Designing a minibinder against Mediator complex subunit 10

The target is Mediator complex subunit 10 from Actinomycetota, possibly just one domain of it: MSTSNEIAQLNQLLSDIKVLMGSLSILDTATLNKDQVSIATALDAINFRVSEINKIVSNLNLRNPTNLMELPINEIWNELSKPNPDTKVLHSLFDDQIDTVRKTALSEILTLSIE

The starting design is a 94-residue minibinder: SSEEEEQAEELLEIFEEAVDELEREIRRAKRRSPGDDSRFLRELDSMLDIARLFRDFLDKARKRGKIDKENLARLRRIFEDAKEDFYEFIRRRR

The site is almost entirely helical. One part is polar, with target His91, Asp95, Asp99 and Lys103 meeting Arg39, Arg42, Ser46 and Asp49 on the binder's second helix. Next comes a hydrophobic strip of target Leu106, Leu110 and Ile114, covered by the binder's second and third helices. At the edges, binder Arg64 pairs with target Glu115, and binder Asp85 with target Lys18. All structures and binding outcomes here are computed predictions, not experimental measurements. Each variant is built on the current lead, the best design up to that point.

1. Binder Ile50, which rests against target Leu106, goes to Leu. The mutation is predicted to strongly disfavor binding. Leucine still reaches Leu106 and adds target Lys103, so the contacts do not explain the loss. Moving the branch point of the side chain may simply give a poorer fit.

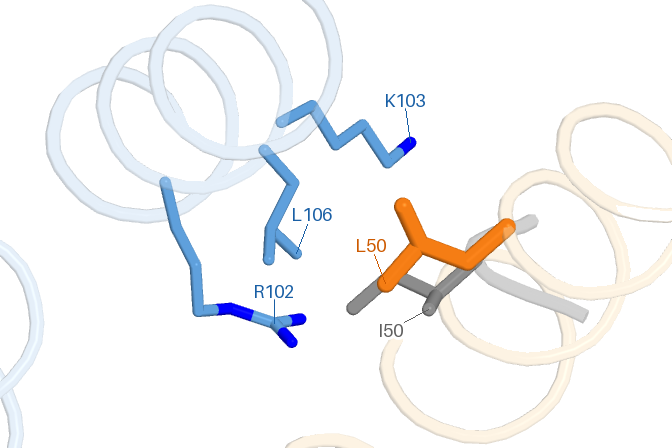
Ile50 to Leu beside target Arg102, Lys103 and Leu106, with the old side chain gray, the new one orange and the target's residues blue. Only one of the repeated predictions is pictured each time, with dashes for its possible hydrogen bonds; the discussion ignores those that don't recur across predictions.

2. This variant combines Leu53 to Glu with Asn71 to Phe. Binder Leu53 only grazes target Lys103, Ser107 and Leu110, while Asn71 lies against target Ile114. In prediction, the variant performs far worse than the current lead, and no reliable binding arrangement emerges. A carboxylate beside the hydrophobic strip could be costly, as could a bulky ring at 71, but the two effects cannot be separated.

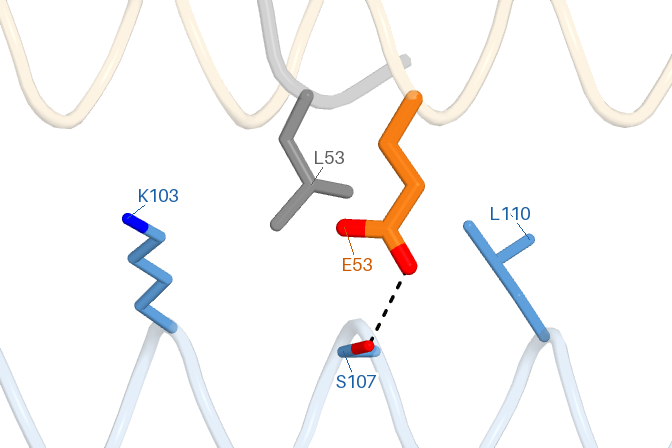
Leu53 to Glu, with target Lys103, Ser107 and Leu110.

3. Binder Phe57, whose ring spans target Leu110 and Ile114, goes to Val. The variant is expected to bind much less avidly than the current lead. Valine touches both residues, and binder Ala61 now meets Ile114. However, binder Asn71 leaves Ile114, Arg74 loses its hydrogen bond to the target's Ser113 backbone, and Arg39 stops packing against target His91. The smaller side chain probably changes how the whole binder sits.

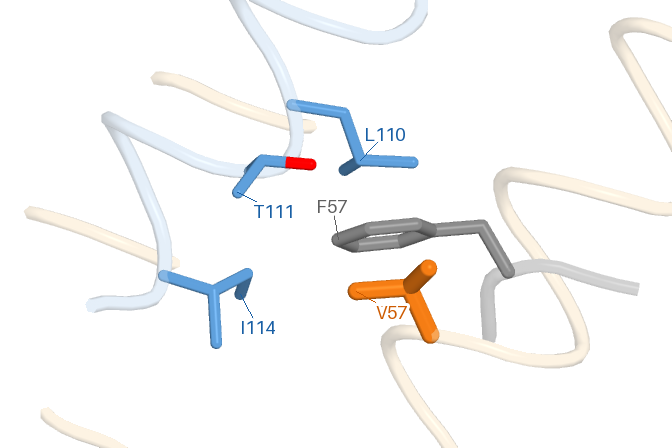
Phe57 to Val, with target Leu110, Thr111 and Ile114.

4. Next is Phe54 to Ser, at another binder position that contacts target Leu110. The modelled variant binds far less strongly, with no dependable placement on the target. A small polar residue presumably leaves a gap in the hydrophobic face, and may also loosen the binder's own helical packing.

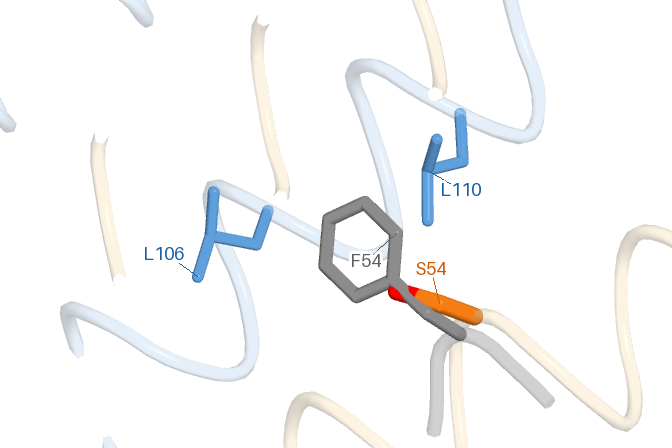
Phe54 to Ser, with target Leu106 and Leu110.

5. Arg92 to Pro changes a residue near the binder's C-terminus that has no persistent contact with the target. The modelled complex is essentially unaffected. Proline makes no lasting contact either, and although it disrupts helices, there is probably little to disrupt so near the end of the chain.

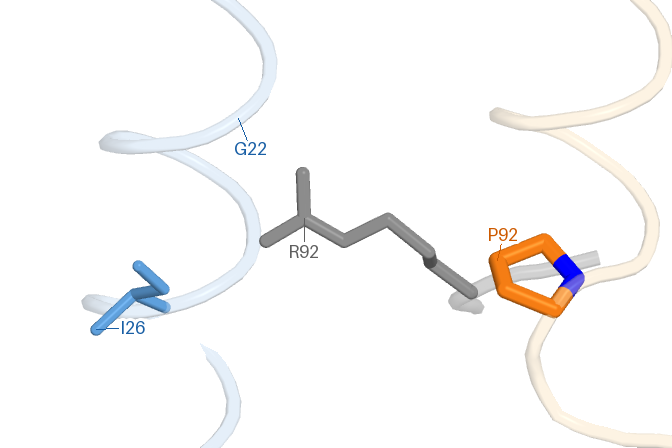
Arg92 to Pro, with target Gly22 and Ile26.

6. Here Phe54 to Val accompanies Phe57 to Asn. Both binder rings lie on target Leu110, and Phe57 also covers Ile114. The pair is predicted to disfavor binding heavily, and the binder finds no convincing position. The individual costs are unknown, but together the mutations remove much of the nonpolar surface facing the strip, which is the likely cause.

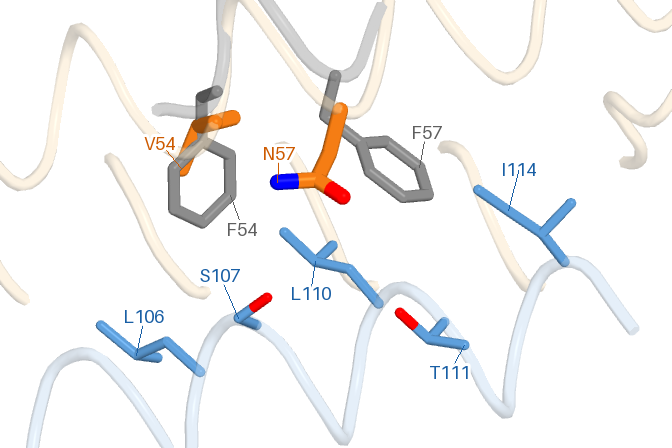
Phe57 to Asn and Phe54 to Val, with target Leu106, Ser107, Leu110, Thr111 and Ile114.

7. On the binder's third helix, Leu75 to Val is paired with Phe86 to Trp. Leu75 contacts target Leu110, whereas Phe86 has no regular partner on the target. The computed performance is on par with the current lead. Val75 keeps the Leu110 contact and Trp86 gains none. Binder Ile78 comes off Leu110 and Arg39 loses its salt bridge to target Asp95, suggesting that neither interaction is indispensable in this setting.

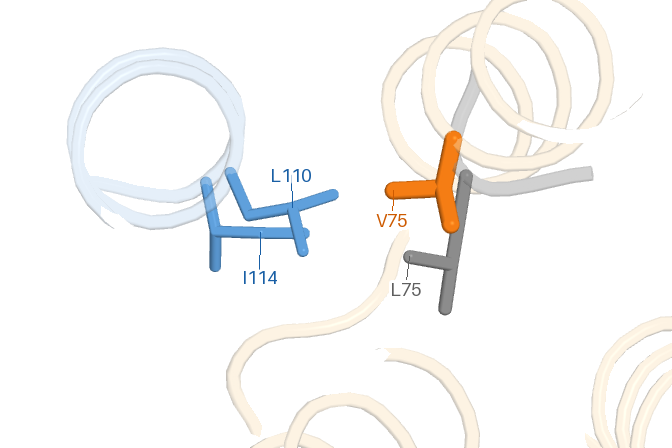
Leu75 to Val, with target Leu110 and Ile114.

8. Binder Phe57, lying across target Leu110 and Ile114, now goes to Ala. This variant is predicted to bind far less avidly than the current lead. Alanine reaches only Leu110. As with valine, binder Ala61 meets Ile114 while the Asn71 contact with Ile114, the Arg74 hydrogen bond and the Arg39 packing disappear. A new hydrogen bond from Asn71 to the target's Ser113 backbone does not compensate. The repeated pattern suggests that the ring's bulk helps hold the interface in register.

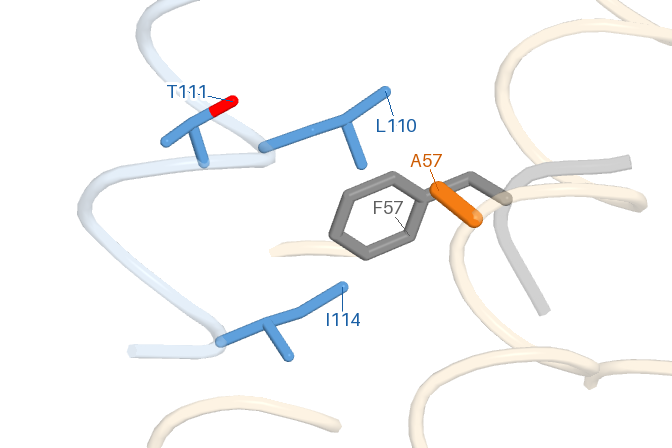
Phe57 to Ala, with target Leu110, Thr111 and Ile114.

9. Binder Phe54, in contact with target Leu110, goes to Met. The variant is predicted to bind more strongly and becomes the current lead. Methionine settles against target Leu106 instead, and binder Lys66 gains a contact with Ile114, while Arg74 and Asp85 stop packing against target Ser113 and Lys18, respectively. Unlike serine or valine, methionine offers a long nonpolar side chain, and its flexibility may let it fit better than the rigid ring.

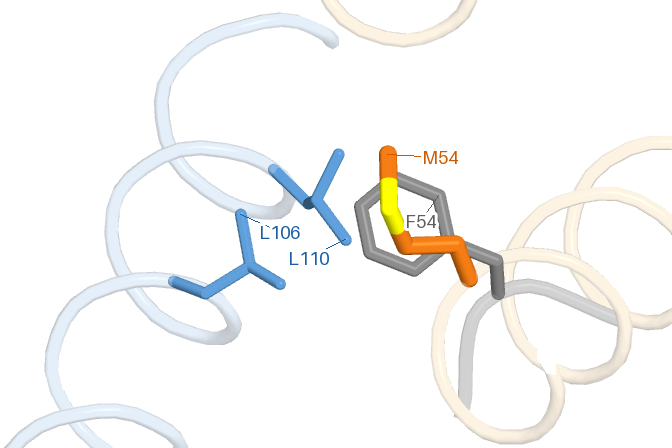
Phe54 to Met, with target Leu106 and Leu110.

10. Pro34 to Gly falls in a binder loop, at a position with no sustained target contact. The predicted stability of the complex is about the same. Glycine also stays clear of the target, so any added flexibility seems to matter little to the interface.

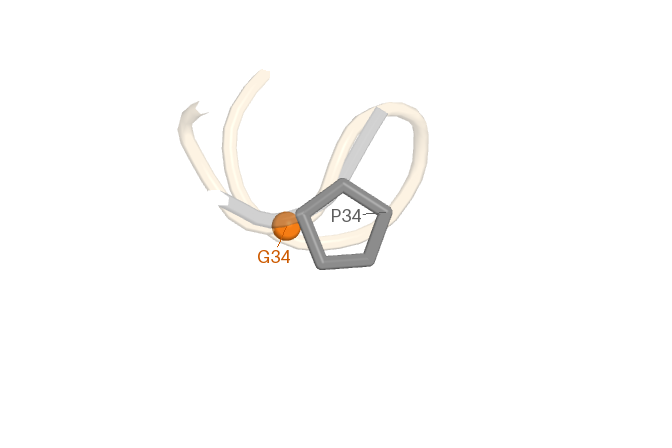
Pro34 to Gly, with no target residue close enough to be drawn.

11. This variant joins Arg39 to Gln with Ile50 to Met. In the current lead, Arg39 lies against target His91, and Ile50 against target Arg102 and Leu106. Together the mutations have a neutral influence on predicted binding. Gln39 keeps the His91 contact and adds a hydrogen bond to it. Met50 retains only Leu106, which binder Leu53 now contacts too. Position 39 apparently need not be charged, though a gain at one position could be masking a loss at the other.

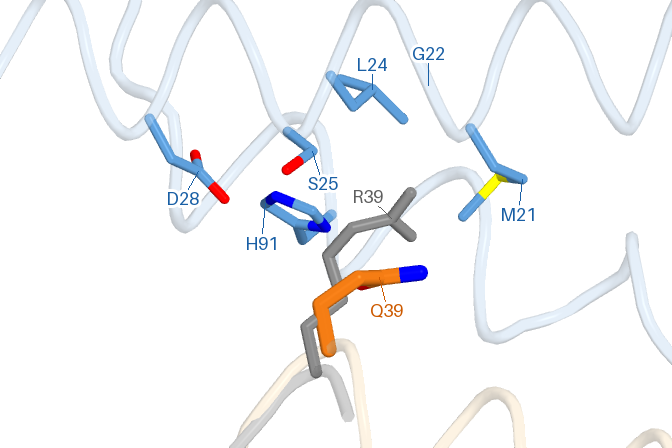
Arg39 to Gln, with target Met21, Gly22, Leu24, Ser25, Asp28 and His91.

12. Binder Leu53, which just brushes target Lys103, Leu106, Ser107 and Leu110, goes to Phe. The modelled variant performs about as well as the current lead, which stays in place. The ring sits firmly on Ser107 and Leu110, and binder Ile50 picks up Lys103. There seems to be room for a larger hydrophobic residue here, but more contact alone brings no clear gain.

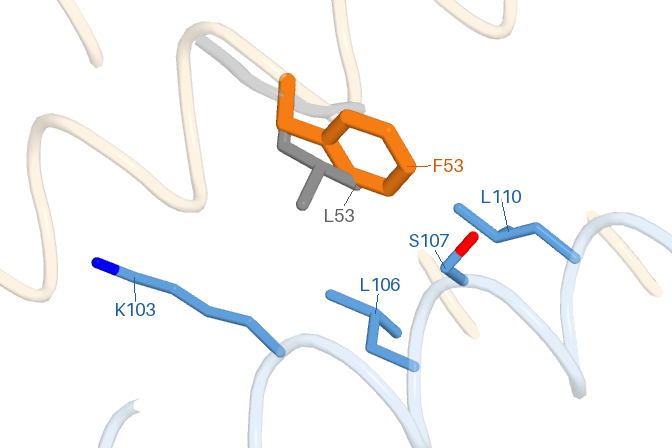
Leu53 to Phe, with target Lys103, Leu106, Ser107 and Leu110.

13. Asp49 to Thr alters a binder residue that packs against target Lys103 and forms a salt bridge with it, while also lying near the like charge of target Asp99. The variant is expected to bind much less avidly than the current lead and has no well-defined docking position. The salt bridge probably matters more than any repulsion from Asp99, and threonine is also a poor helix former.

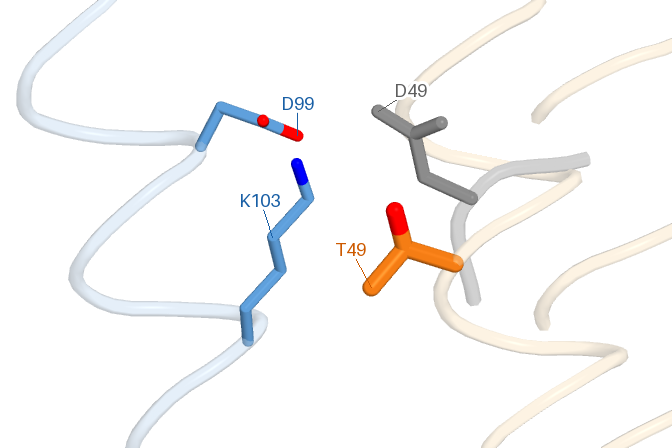
Asp49 to Thr, with target Asp99 and Lys103.

14. Asp49 to Arg is combined with Ile78 to Asn, changing the binder's salt bridge partner for target Lys103 and one of its contacts with target Leu110. Predicted binding is far weaker, again without a trustworthy pose. Arginine would put a positive charge beside Lys103, and asparagine a polar group beside Leu110. Losing the aspartate may be enough, judging by the threonine variant, so the effect at 78 remains uncertain.

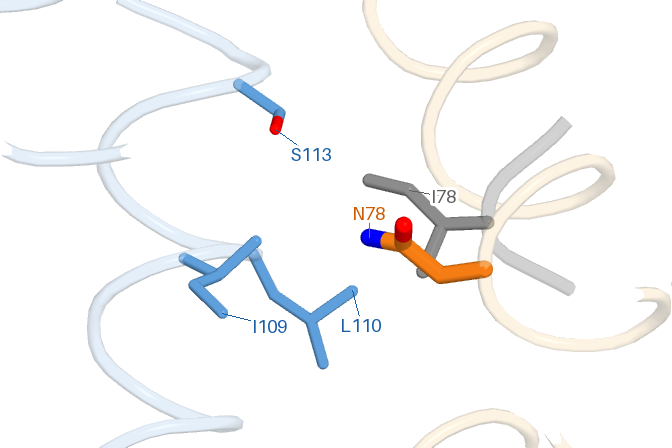
Ile78 to Asn, with the variant laid onto the earlier design's pose, beside target Ile109, Leu110 and Ser113.

15. Binder Phe57, which in the current lead covers target Leu110, Thr111 and Ile114, goes to Tyr. The modelled complex is destabilized, though less severely than with valine or alanine. Tyrosine keeps Leu110 and Thr111 but trades Ile114 for Ser107, and binder Arg42 no longer packs against target Asp95. The ring preserves the bulk, but its hydroxyl probably pulls it away from the nonpolar Ile114.

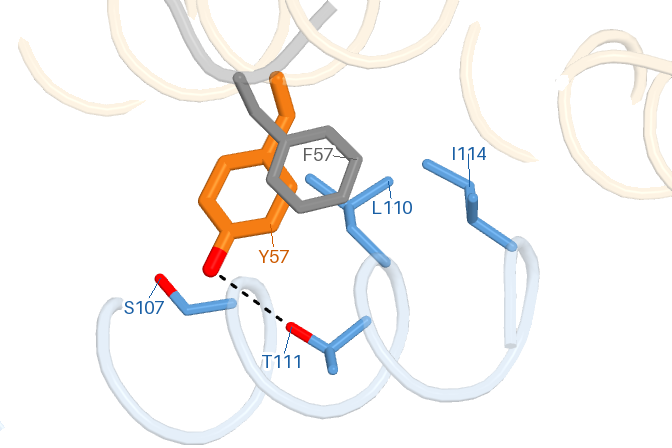
Phe57 to Tyr, with target Ser107, Leu110, Thr111 and Ile114.

16. Leu53 to Met is paired with Asn71 to Val. Binder Leu53 skims target Lys103, Leu106, Ser107 and Leu110, and Asn71 rests on target Ile114. The pair is predicted to favor binding, and the variant becomes the current lead. Met53 packs against Leu106, Ser107 and Leu110, while Val71 gives Ile114 a nonpolar partner. Binder Ile50 gains Lys103, and Asp49 no longer sits close to target Asp99. Better coverage of the strip is a plausible explanation, but neither mutation can be credited alone.

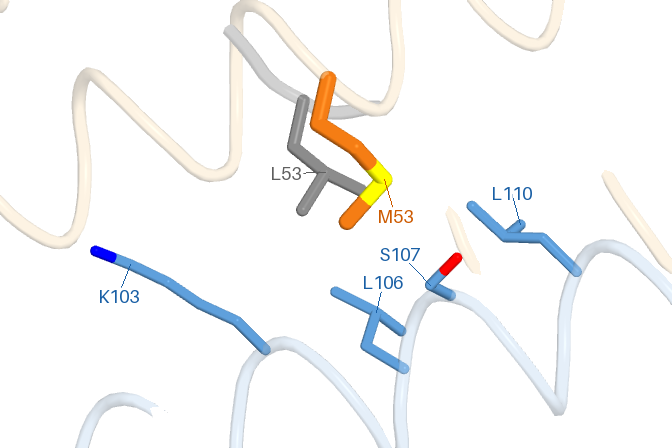
Leu53 to Met, with target Lys103, Leu106, Ser107 and Leu110.

The best design overall carries Leu53 to Met, Phe54 to Met and Asn71 to Val, and is predicted to bind far better than the starting design, with a confidently modelled interface: SSEEEEQAEELLEIFEEAVDELEREIRRAKRRSPGDDSRFLRELDSMLDIARMMRDFLDKARKRGKIDKEVLARLRRIFEDAKEDFYEFIRRRR

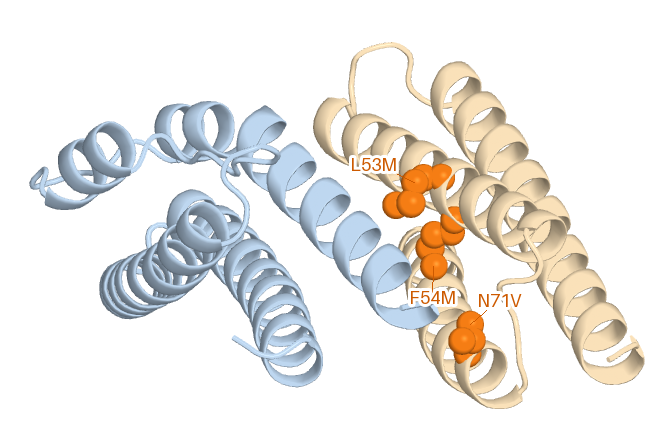
The whole final complex, with the target pale blue, the binder pale orange and the side chains that differ from the start as orange spheres.

The predictions favor a binder that covers the target's Leu106, Leu110 and Ile114 with well-fitted nonpolar side chains. Binder position 57 prefers phenylalanine to every replacement tried, and position 54 does best with methionine. Met53 and Val71 are favored as a pair, while Ile78 adds to the cover on Leu110.

On the polar side, the predictions favor keeping binder Asp49 opposite target Lys103. In the final model, binder Arg42 also pairs with target Asp95 and Asp96, Glu43 with Arg102, and Asp85 with Lys18. Binder Ser46 hydrogen-bonds to target Asp99 and Arg102, Arg39 to His91, and Arg74 to the Ser113 backbone. Of these supporting residues, only Arg39 is varied, and it tolerates glutamine alongside Met50.

The changes to avoid, on this computed evidence, are small or polar residues at binder positions 54 and 57, loss of the negative charge at 49, leucine at 50, and the combination of Glu53 with Phe71. Mutations away from the interface, at 34 and 92, make little predicted difference.